Designing a minibinder against GDP-mannose pyrophosphatase

The target is a bacterial GDP-mannose pyrophosphatase, or possibly one domain of it. Its site spans several strands, a helix and nearby loops, where hydrophobic side chains lie among charged ones.

Target sequence: MHEDEIRFPNGQSGIYGLVEKTDFALVVPQHADGRFQMVEQYRYPVSGRFWEFPAGALEENPDADPTEIARTELEEETGLRAQVMTKLGEQFPASGLTTNVCHIYLATGLEPGPTERESQEADMITAKFSRAEIIEMINKGAVKDSLTISAFGLLAIADWG

Starting binder, 93 residues: GEEREKELIKLIREVLAELYEDYDGDRDARRILVNILDDYFGDDIKGMSPEEGLDYFLEWLEKNSPEFAEEFKENAVFRAIMLSALREFRRQQ

Predicted complex (target, then binder):
């Protein structure tokens, strides 16, 4: 956490608190039948488990490729590989506080990767949900991750356009 | 018997309905659901993945309460809740 001195338009100085964080990638995995692959994630700051799209940090590597991080996180969290990765956009996780960007991708052409899900994490879970099912899950609080909802919204906006 | 299954189904329905209305609100309801899995299904689903355990539960439910099985299959939030409970059951093994 950092505090920066800033100057307001009236010329007075103030302090702004911010948190420097690395970028991350979020992937929306869509199967040929139109269903989306989601994962259940524990979130320590809110002490709960909720359903989300797969995501992972880019690390402090200047050569990090958000597309390849998205592919890696998809396989690690779901066991799936994607033939096609399409950039949907970028979102700010918490632009009033954090410095990072979330790079959002749609993953299609899904197929099983080299299978070691059981050896990766014994308590990991992933499942498929239709668009209508995810809408209901959002409405009932099974999906609370703002970037997951934002990514889902980017898909809806593209369809409207 | 049949009366035992009816009381179990009533309890499961009540717990799922509570969590449907408040997904993360009642920690007791989630604990009760995991205990039901352990007490009444544990021997049958031990060693299964959560997805396999869900299939087993649905087959049992369809046999014992076809109308609730239909309701369950149409409700994504019930599926999310049950998968989460099956994961917790598996973790406790």
């Amino acid at each position: 956490m950092h505090e920066d001195e800033i100057r307001f338009p009236n010329g007075q100085s103030g302090i702004y608190g911010l948190v420097e964080k690395t970028d991350f990638a979020l992937v929306v995995p869509q199967h040929a039948d139109g269903r989306f692959q989601m994962v259940e994630q524990y979130r320590y700051p809110v002490s709960g488990r909720f359903w989300e799209f797969p995501a992972g940090a880019l690390e402090e590597n200047p050569d990090a490729d958000p597309t390849e991080i998205a592919r890696t996180e998809l396989e690690e969290e779901t066991g799936l590989r994607a033939q096609v990765m399409t950039k949907l956009g970028e979102q700010f996780p918490a632009s009033g506080l954090t410095t990072n960007v979330c790079h959002i991708y749609l993953a299609t052409g899904l197929e099983p990767g080299p299978t070691e899900r059981e050896s990766q994490e014994a308590d990991m879970i992933t499942a498929k949900f239709s668009r209508a099912e995810i809408i209901e899950m959002i409405n009932k609080g099974a999906v609370k991750d703002s970037l997951t909802i934002s990514a889902f919204g980017l898909l809806a906006i593209a369809d409207w356009g | 018997g049949e009366e035992r299954e009816k009381e179990l189904i009533k309890l499961i329905r009540e717990v799922l309905a509570e969590l449907y209305e408040d997904y993360d609100g009642d920690r007791d309801a989630r604990r009760i659901l995991v205990n039901i899995l352990d007490d009444y299904f544990g021997d049958d689903i031990k060693g299964m993945s959560p997805e396999e355990g869900l299939d087993y539960f649905l087959e049992w439910l369809e046999k014992n309460s076809p109308e609730f099985a239909e309701e369950f299959k149409e409700n994504a939030v019930f599926r999310a809740i049950m998968l989460s409970a099956l994961r917790e059951f598996r973790r406790q093994q």

Every structure and outcome here is a computed prediction, untested by experiment.

The binder's helix 5 lies across target W51, I125, F129 and M137. Helix 1 meets target E136 and K140, and the following loop rests on target F50. Each trial alters the incumbent, the best design so far. Substituted residues are always the binder's, and the partners they touch are the target's.

Trial 1 makes D24T, E51D, N75S and V77A. D24 rests on F50, V77 in helix 5 sits against E136, M137 and K140, and the other two only graze the target. Predicted affinity falls sharply, and no reliable complex emerges. Trimming V77 may cost packing, though its effect is not isolated.

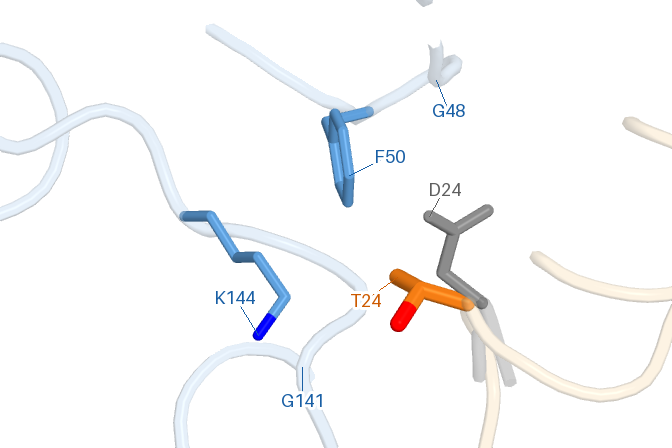
D24T near target F50 and K144, with the old side chain gray, the new one orange and target residues blue. These views use one predicted model apiece and draw its polar contacts as dashes; some don't hold up in repeat predictions, and the text doesn't count them.

Trial 2 makes R79K, R87L and R91Q in helix 5. R79 touches K128, F129 and E133; R87 forms a salt bridge with E40 and lies against R49, D123 and I125; R91 brushes D123. The variant is expected to be a weaker binder. K79 keeps a hydrogen bond to the K128 backbone but approaches positive R35, and L87 touches only I125. Losing the salt bridges to E133 and E40 is a plausible cause.

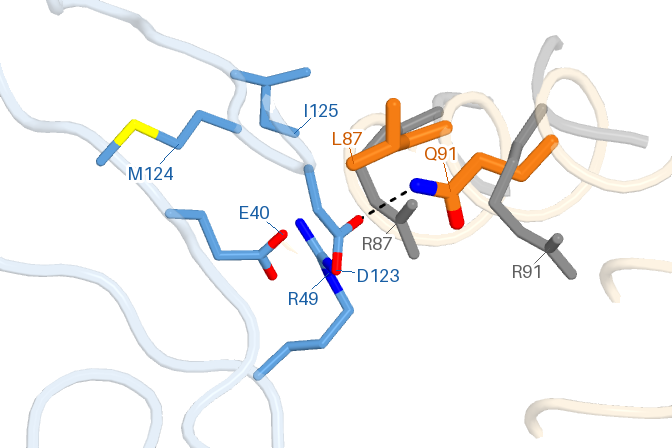
R87L and R91Q near target E40, R49, D123 and I125.

Trial 3 makes D24R, E51R, N75L and V77A, again altering the contact with F50, the light touches near I125 and E136, and the valine against M137. This is predicted to be very harmful. The binder cannot be placed with confidence. V77A, shared with trial 1, is a suspect, but the same other positions change too.

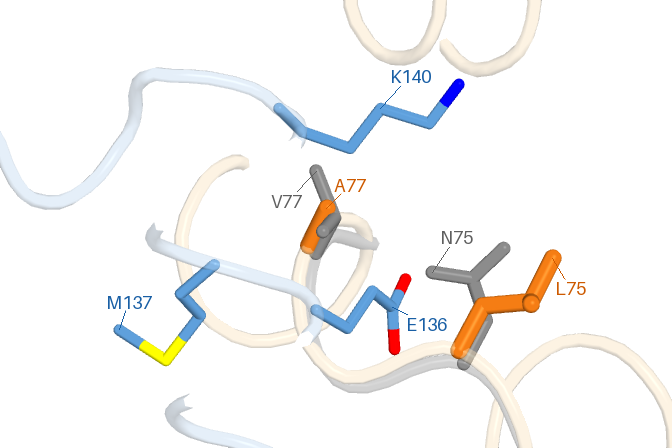
V77A and N75L near target E136, M137 and K140.

Trial 4 makes E5K and D38K, away from the interface, with D24N beside F50 and R79K beside E133. Predicted affinity is essentially unchanged, and the incumbent stays. N24 shifts to G48 and the R49 backbone, while K79 this time retains the E133 salt bridge, suggesting that lysine can stand in for arginine.

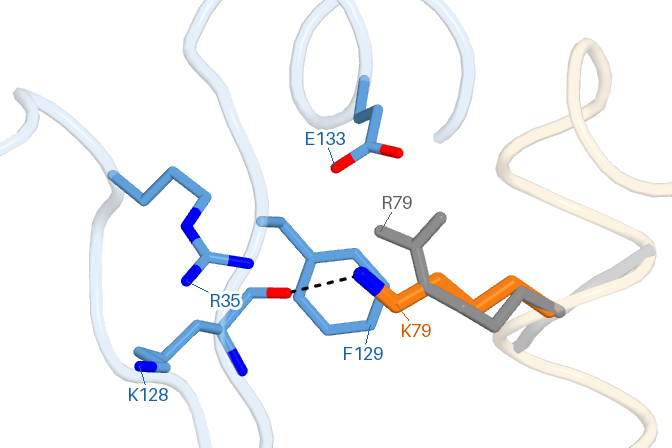
R79K near target R35, K128, F129 and E133.

Trial 5 repeats D24N and R79K with S84K, replacing a helix 5 serine that hydrogen bonds to E40. The set is predicted to weaken binding greatly. No dependable pose remains. Since trial 4 tolerates the first two substitutions, K84 is the likely cause, perhaps crowding positive charge near binder R87 and target R49.

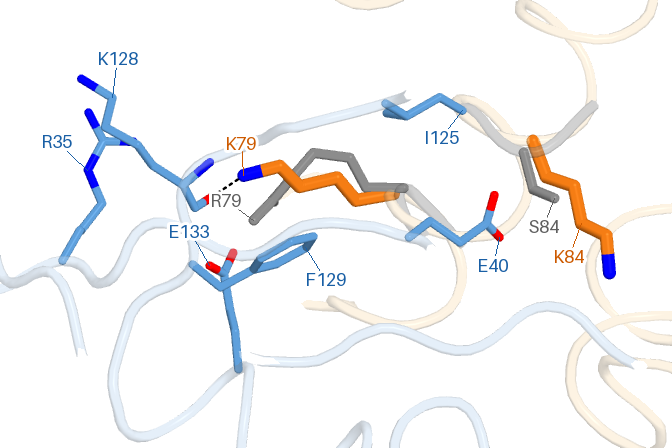
R79K and S84K near target E40, I125 and E133.

Trial 6 makes Y23M and A80Y. Loop residue Y23 lies on F50, G141 and A142 and hydrogen bonds to W51, which A80 also touches. The pair is expected to hurt badly. The binder's placement becomes uncertain; losing the ring at 23 or adding bulk at 80 could each spoil the fit.

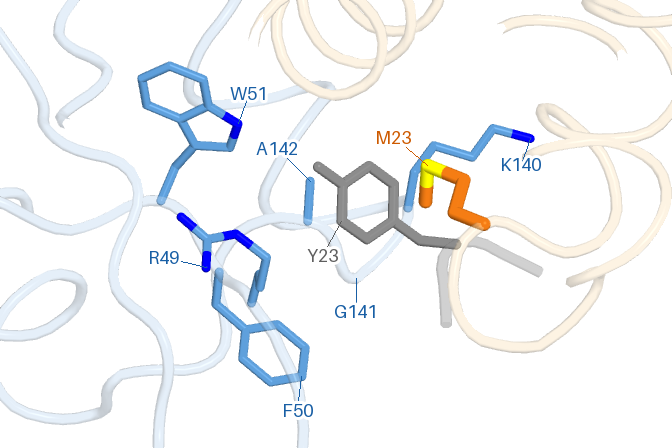
Y23M near target F50, W51, G141 and A142.

Trial 7 makes E51N and E74K. E51, in helix 3, skims I125 and T126, while E74, in helix 4, has no lasting partner. Predicted affinity rises, and both substitutions enter the incumbent. N51 hydrogen bonds to the T126 backbone, and K74 remains free. An amide suits exposed strand backbone, making N51 the likelier contributor, although the shift in charge may also matter.

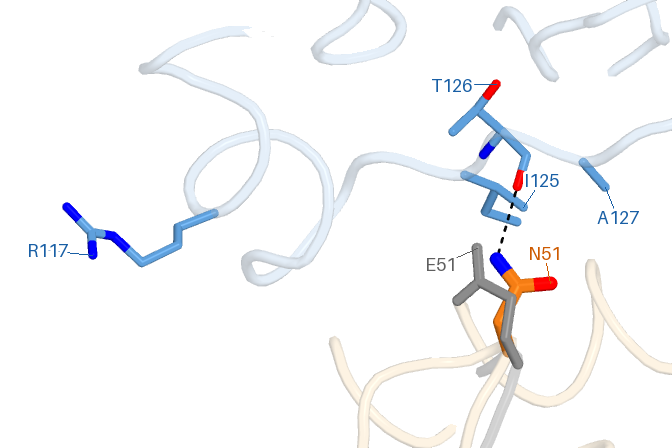
E51N near target I125, T126 and A127.

Trial 8 makes Y20Q, A80R, L83M and R91V. Y20, in helix 1, hydrogen bonds to E136 and leans on K140; A80 and L83 meet W51; R91 grazes D123. The result is expected to be a much weaker binder, and it has no trustworthy pose. Arginine may be too large at 80, as tyrosine may be, but losing Y20 could matter as much.

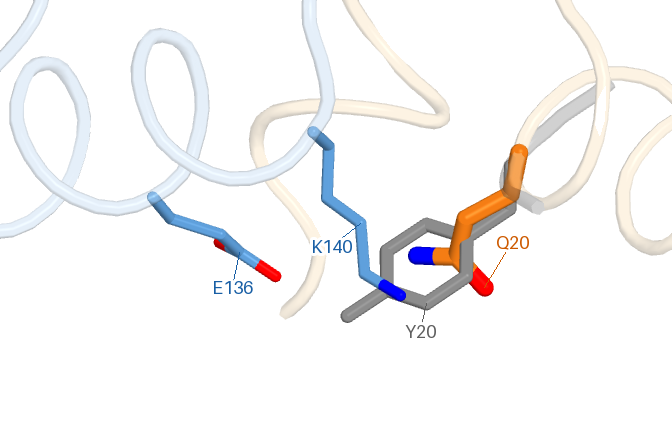
Y20Q near target E136 and K140, with the variant laid onto the earlier design's pose.

Trial 9 makes R4E, outside the interface, and S84R, at the serine bonded to E40. This is predicted to be harmful. R84 scarcely reaches E40, and binder R79 loses its hydrogen bond to K128. A long cation again seems awkward beside binder R87.

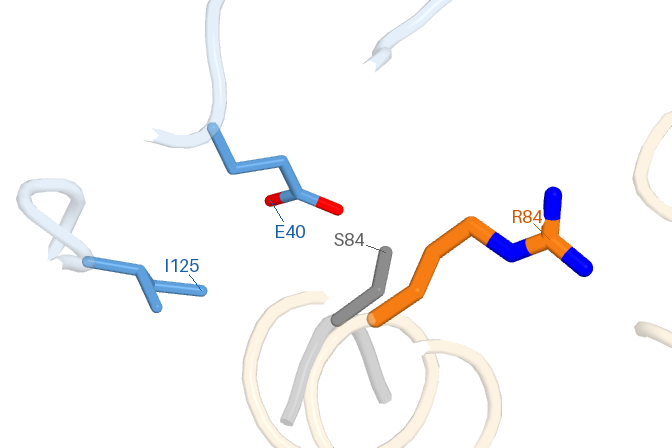
S84R near target E40 and I125.

Trial 10 makes E21Q, D24G, W60Y and A76P. In the incumbent, E21 pairs with K140, D24 touches F50 and pairs with K144, W60 has no steady partner, and A76 meets E133 and M137. Predicted affinity falls. P76 adds contact with F129 and E136, but Q21 and G24 disengage, so the lost salt bridges may outweigh the added packing.

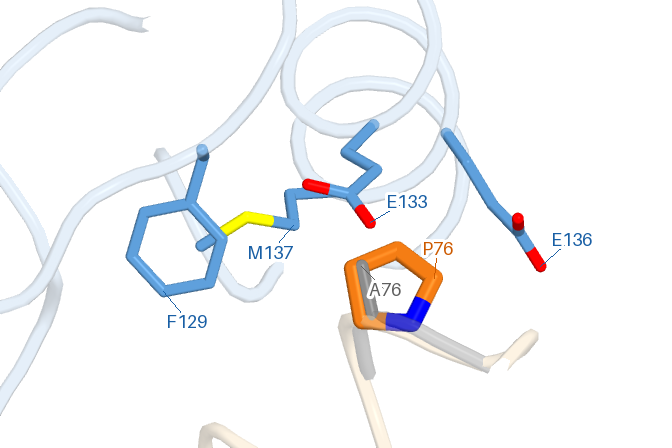
A76P near target F129, E133, E136 and M137.

Trial 11 makes G1S at the free terminus, R79K beside E133 and S84K beside E40. These are expected to hurt severely. No convincing complex forms, echoing trial 5 and deepening the suspicion of K84 alongside binder R87.

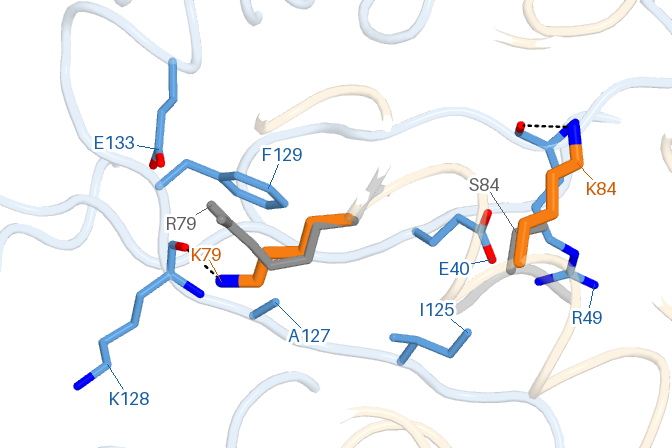
R79K and S84K near target E40, R49, F129 and E133.

Trial 12 makes E21D, L58V and A76P. E21 pairs with K140, L58 in helix 3 lacks a target partner, and A76 touches E133 and M137. The combination is predicted to strengthen binding and becomes the incumbent. D21 preserves the salt bridge, and P76 spreads over F129, E133, E136 and M137, although binder V77 lets go of E136 and R79 loses its K128 bond. Proline often suits a helix's first turn, and comparison with trial 10 suggests that its packing pays when the acidic contacts survive.

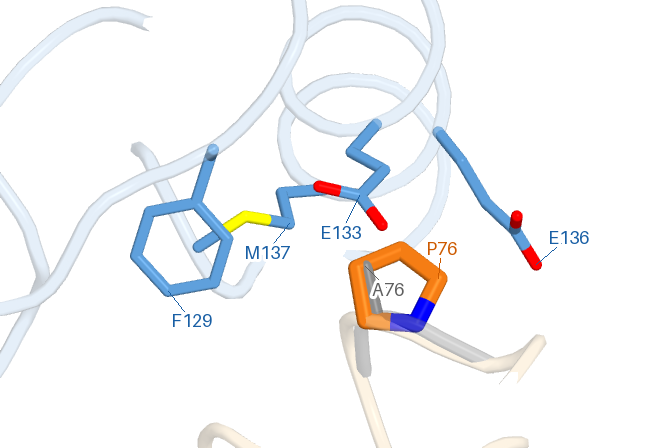
A76P beside target F129, E133, E136 and M137.

Trial 13 makes V58E away from the interface, P76A at that proline, and S84T beside E40. The variant is expected to be a weaker binder. T84 retains the hydrogen bond, while A76 gives up E136, which binder V77 regains. This fits a benefit from proline, though glutamate at 58 might instead unsettle the fold.

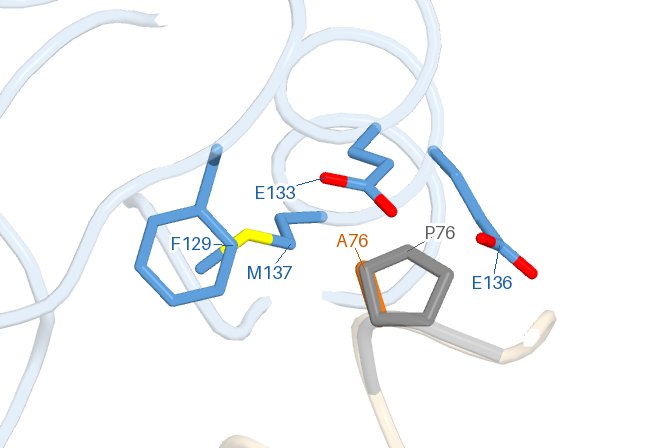
P76A near target F129, E133, E136 and M137.

Trial 14 makes Y20F, Y23S, L83P and R87E, at residues contacting E136, F50, W51 and E40, respectively. Predicted affinity falls steeply, leaving no credible pose. Proline within helix 5 probably distorts it, and each of the other substitutions removes a group that the interface uses.

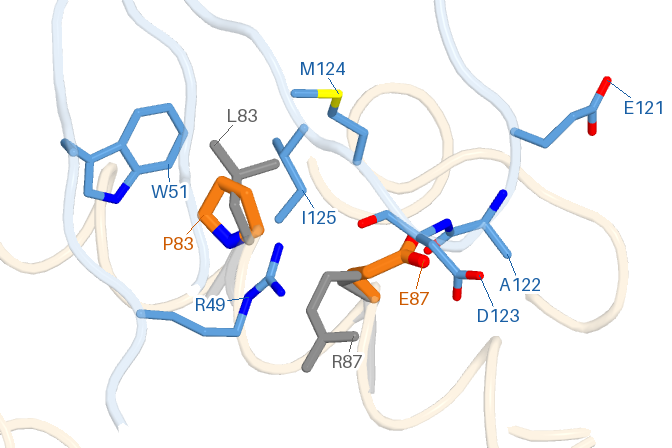
R87E and L83P near target R49, W51 and I125, with the variant laid onto the earlier design's pose.

Trial 15 makes E18K, S84R, R87L and R91Q. E18 has no steady partner, S84 and R87 both engage E40, with R87 close to positive R49, and R91 brushes D123. The set is expected to help, and all four are carried forward. R84 lies against R49, L87 rests on I125, and Q91 hydrogen bonds to D123, while binder Y23 loses its bond to W51. These helix 5 substitutions appear separately in the setbacks of trials 2 and 9, which suggests coupling: removing arginine at 87 may make room for it at 84.

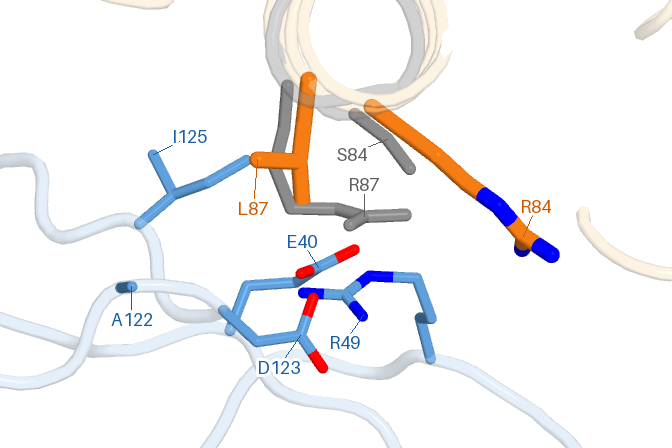
R87L and S84R near target E40, R49 and I125.

Trial 16 makes D21N, L83K and R90Q. D21 pairs with K140, L83 sits against W51 and I125, and R90 grazes A122. This is predicted to weaken binding greatly, and the binder's position is unresolved. Placing charge on a hydrophobic patch while removing a salt bridge is the likely explanation.

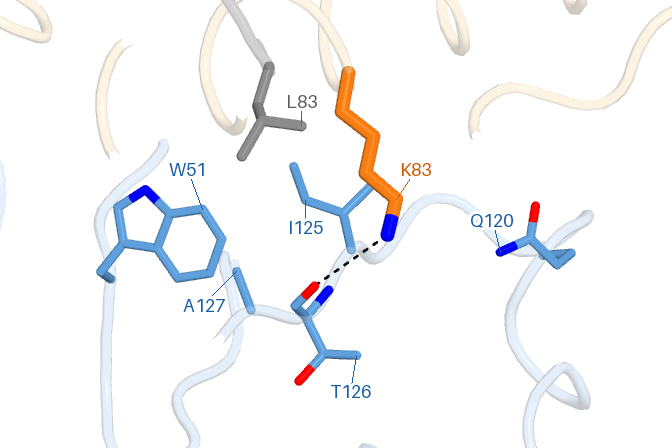
L83K near target W51 and I125.

The best design is that of trial 15, expected to be a much stronger binder than the start. It carries E18K, E21D, E51N, L58V, E74K, A76P, S84R, R87L and R91Q.

Final sequence: GEEREKELIKLIREVLAKLYDDYDGDRDARRILVNILDDYFGDDIKGMSPNEGLDYFVEWLEKNSPEFAEEFKKNPVFRAIMLRALLEFRQQQ

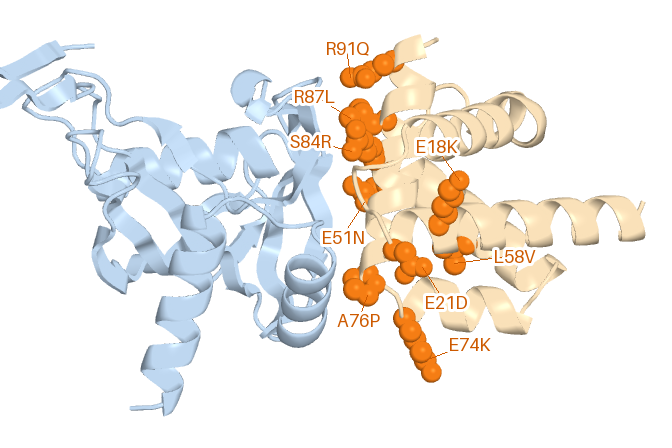
The final complex, with the target pale blue, the binder pale orange and side chains that differ from the start as orange spheres.

The predictions favor a hydrophobic face on helix 5: P76 and V77 against target M137, small A80 against W51, and leucines at 83 and 87 over I125. They favor keeping tyrosines at 20 and 23, beside target E136 and F50. Around these, they favor an acid at 21 for target K140, aspartate or asparagine at 24, asparagine at 51 for the T126 backbone, a cation at 79 for E133, and glutamine at 91 for D123.

Binder positions 84 and 87 seem best chosen together, as serine with arginine or, in the best design, arginine with leucine. The predictions disfavor cations at both, bulk at 80, charge or proline at 83, and smaller side chains at 23 or 77. Because every trial combines substitutions, each of these preferences remains an inference.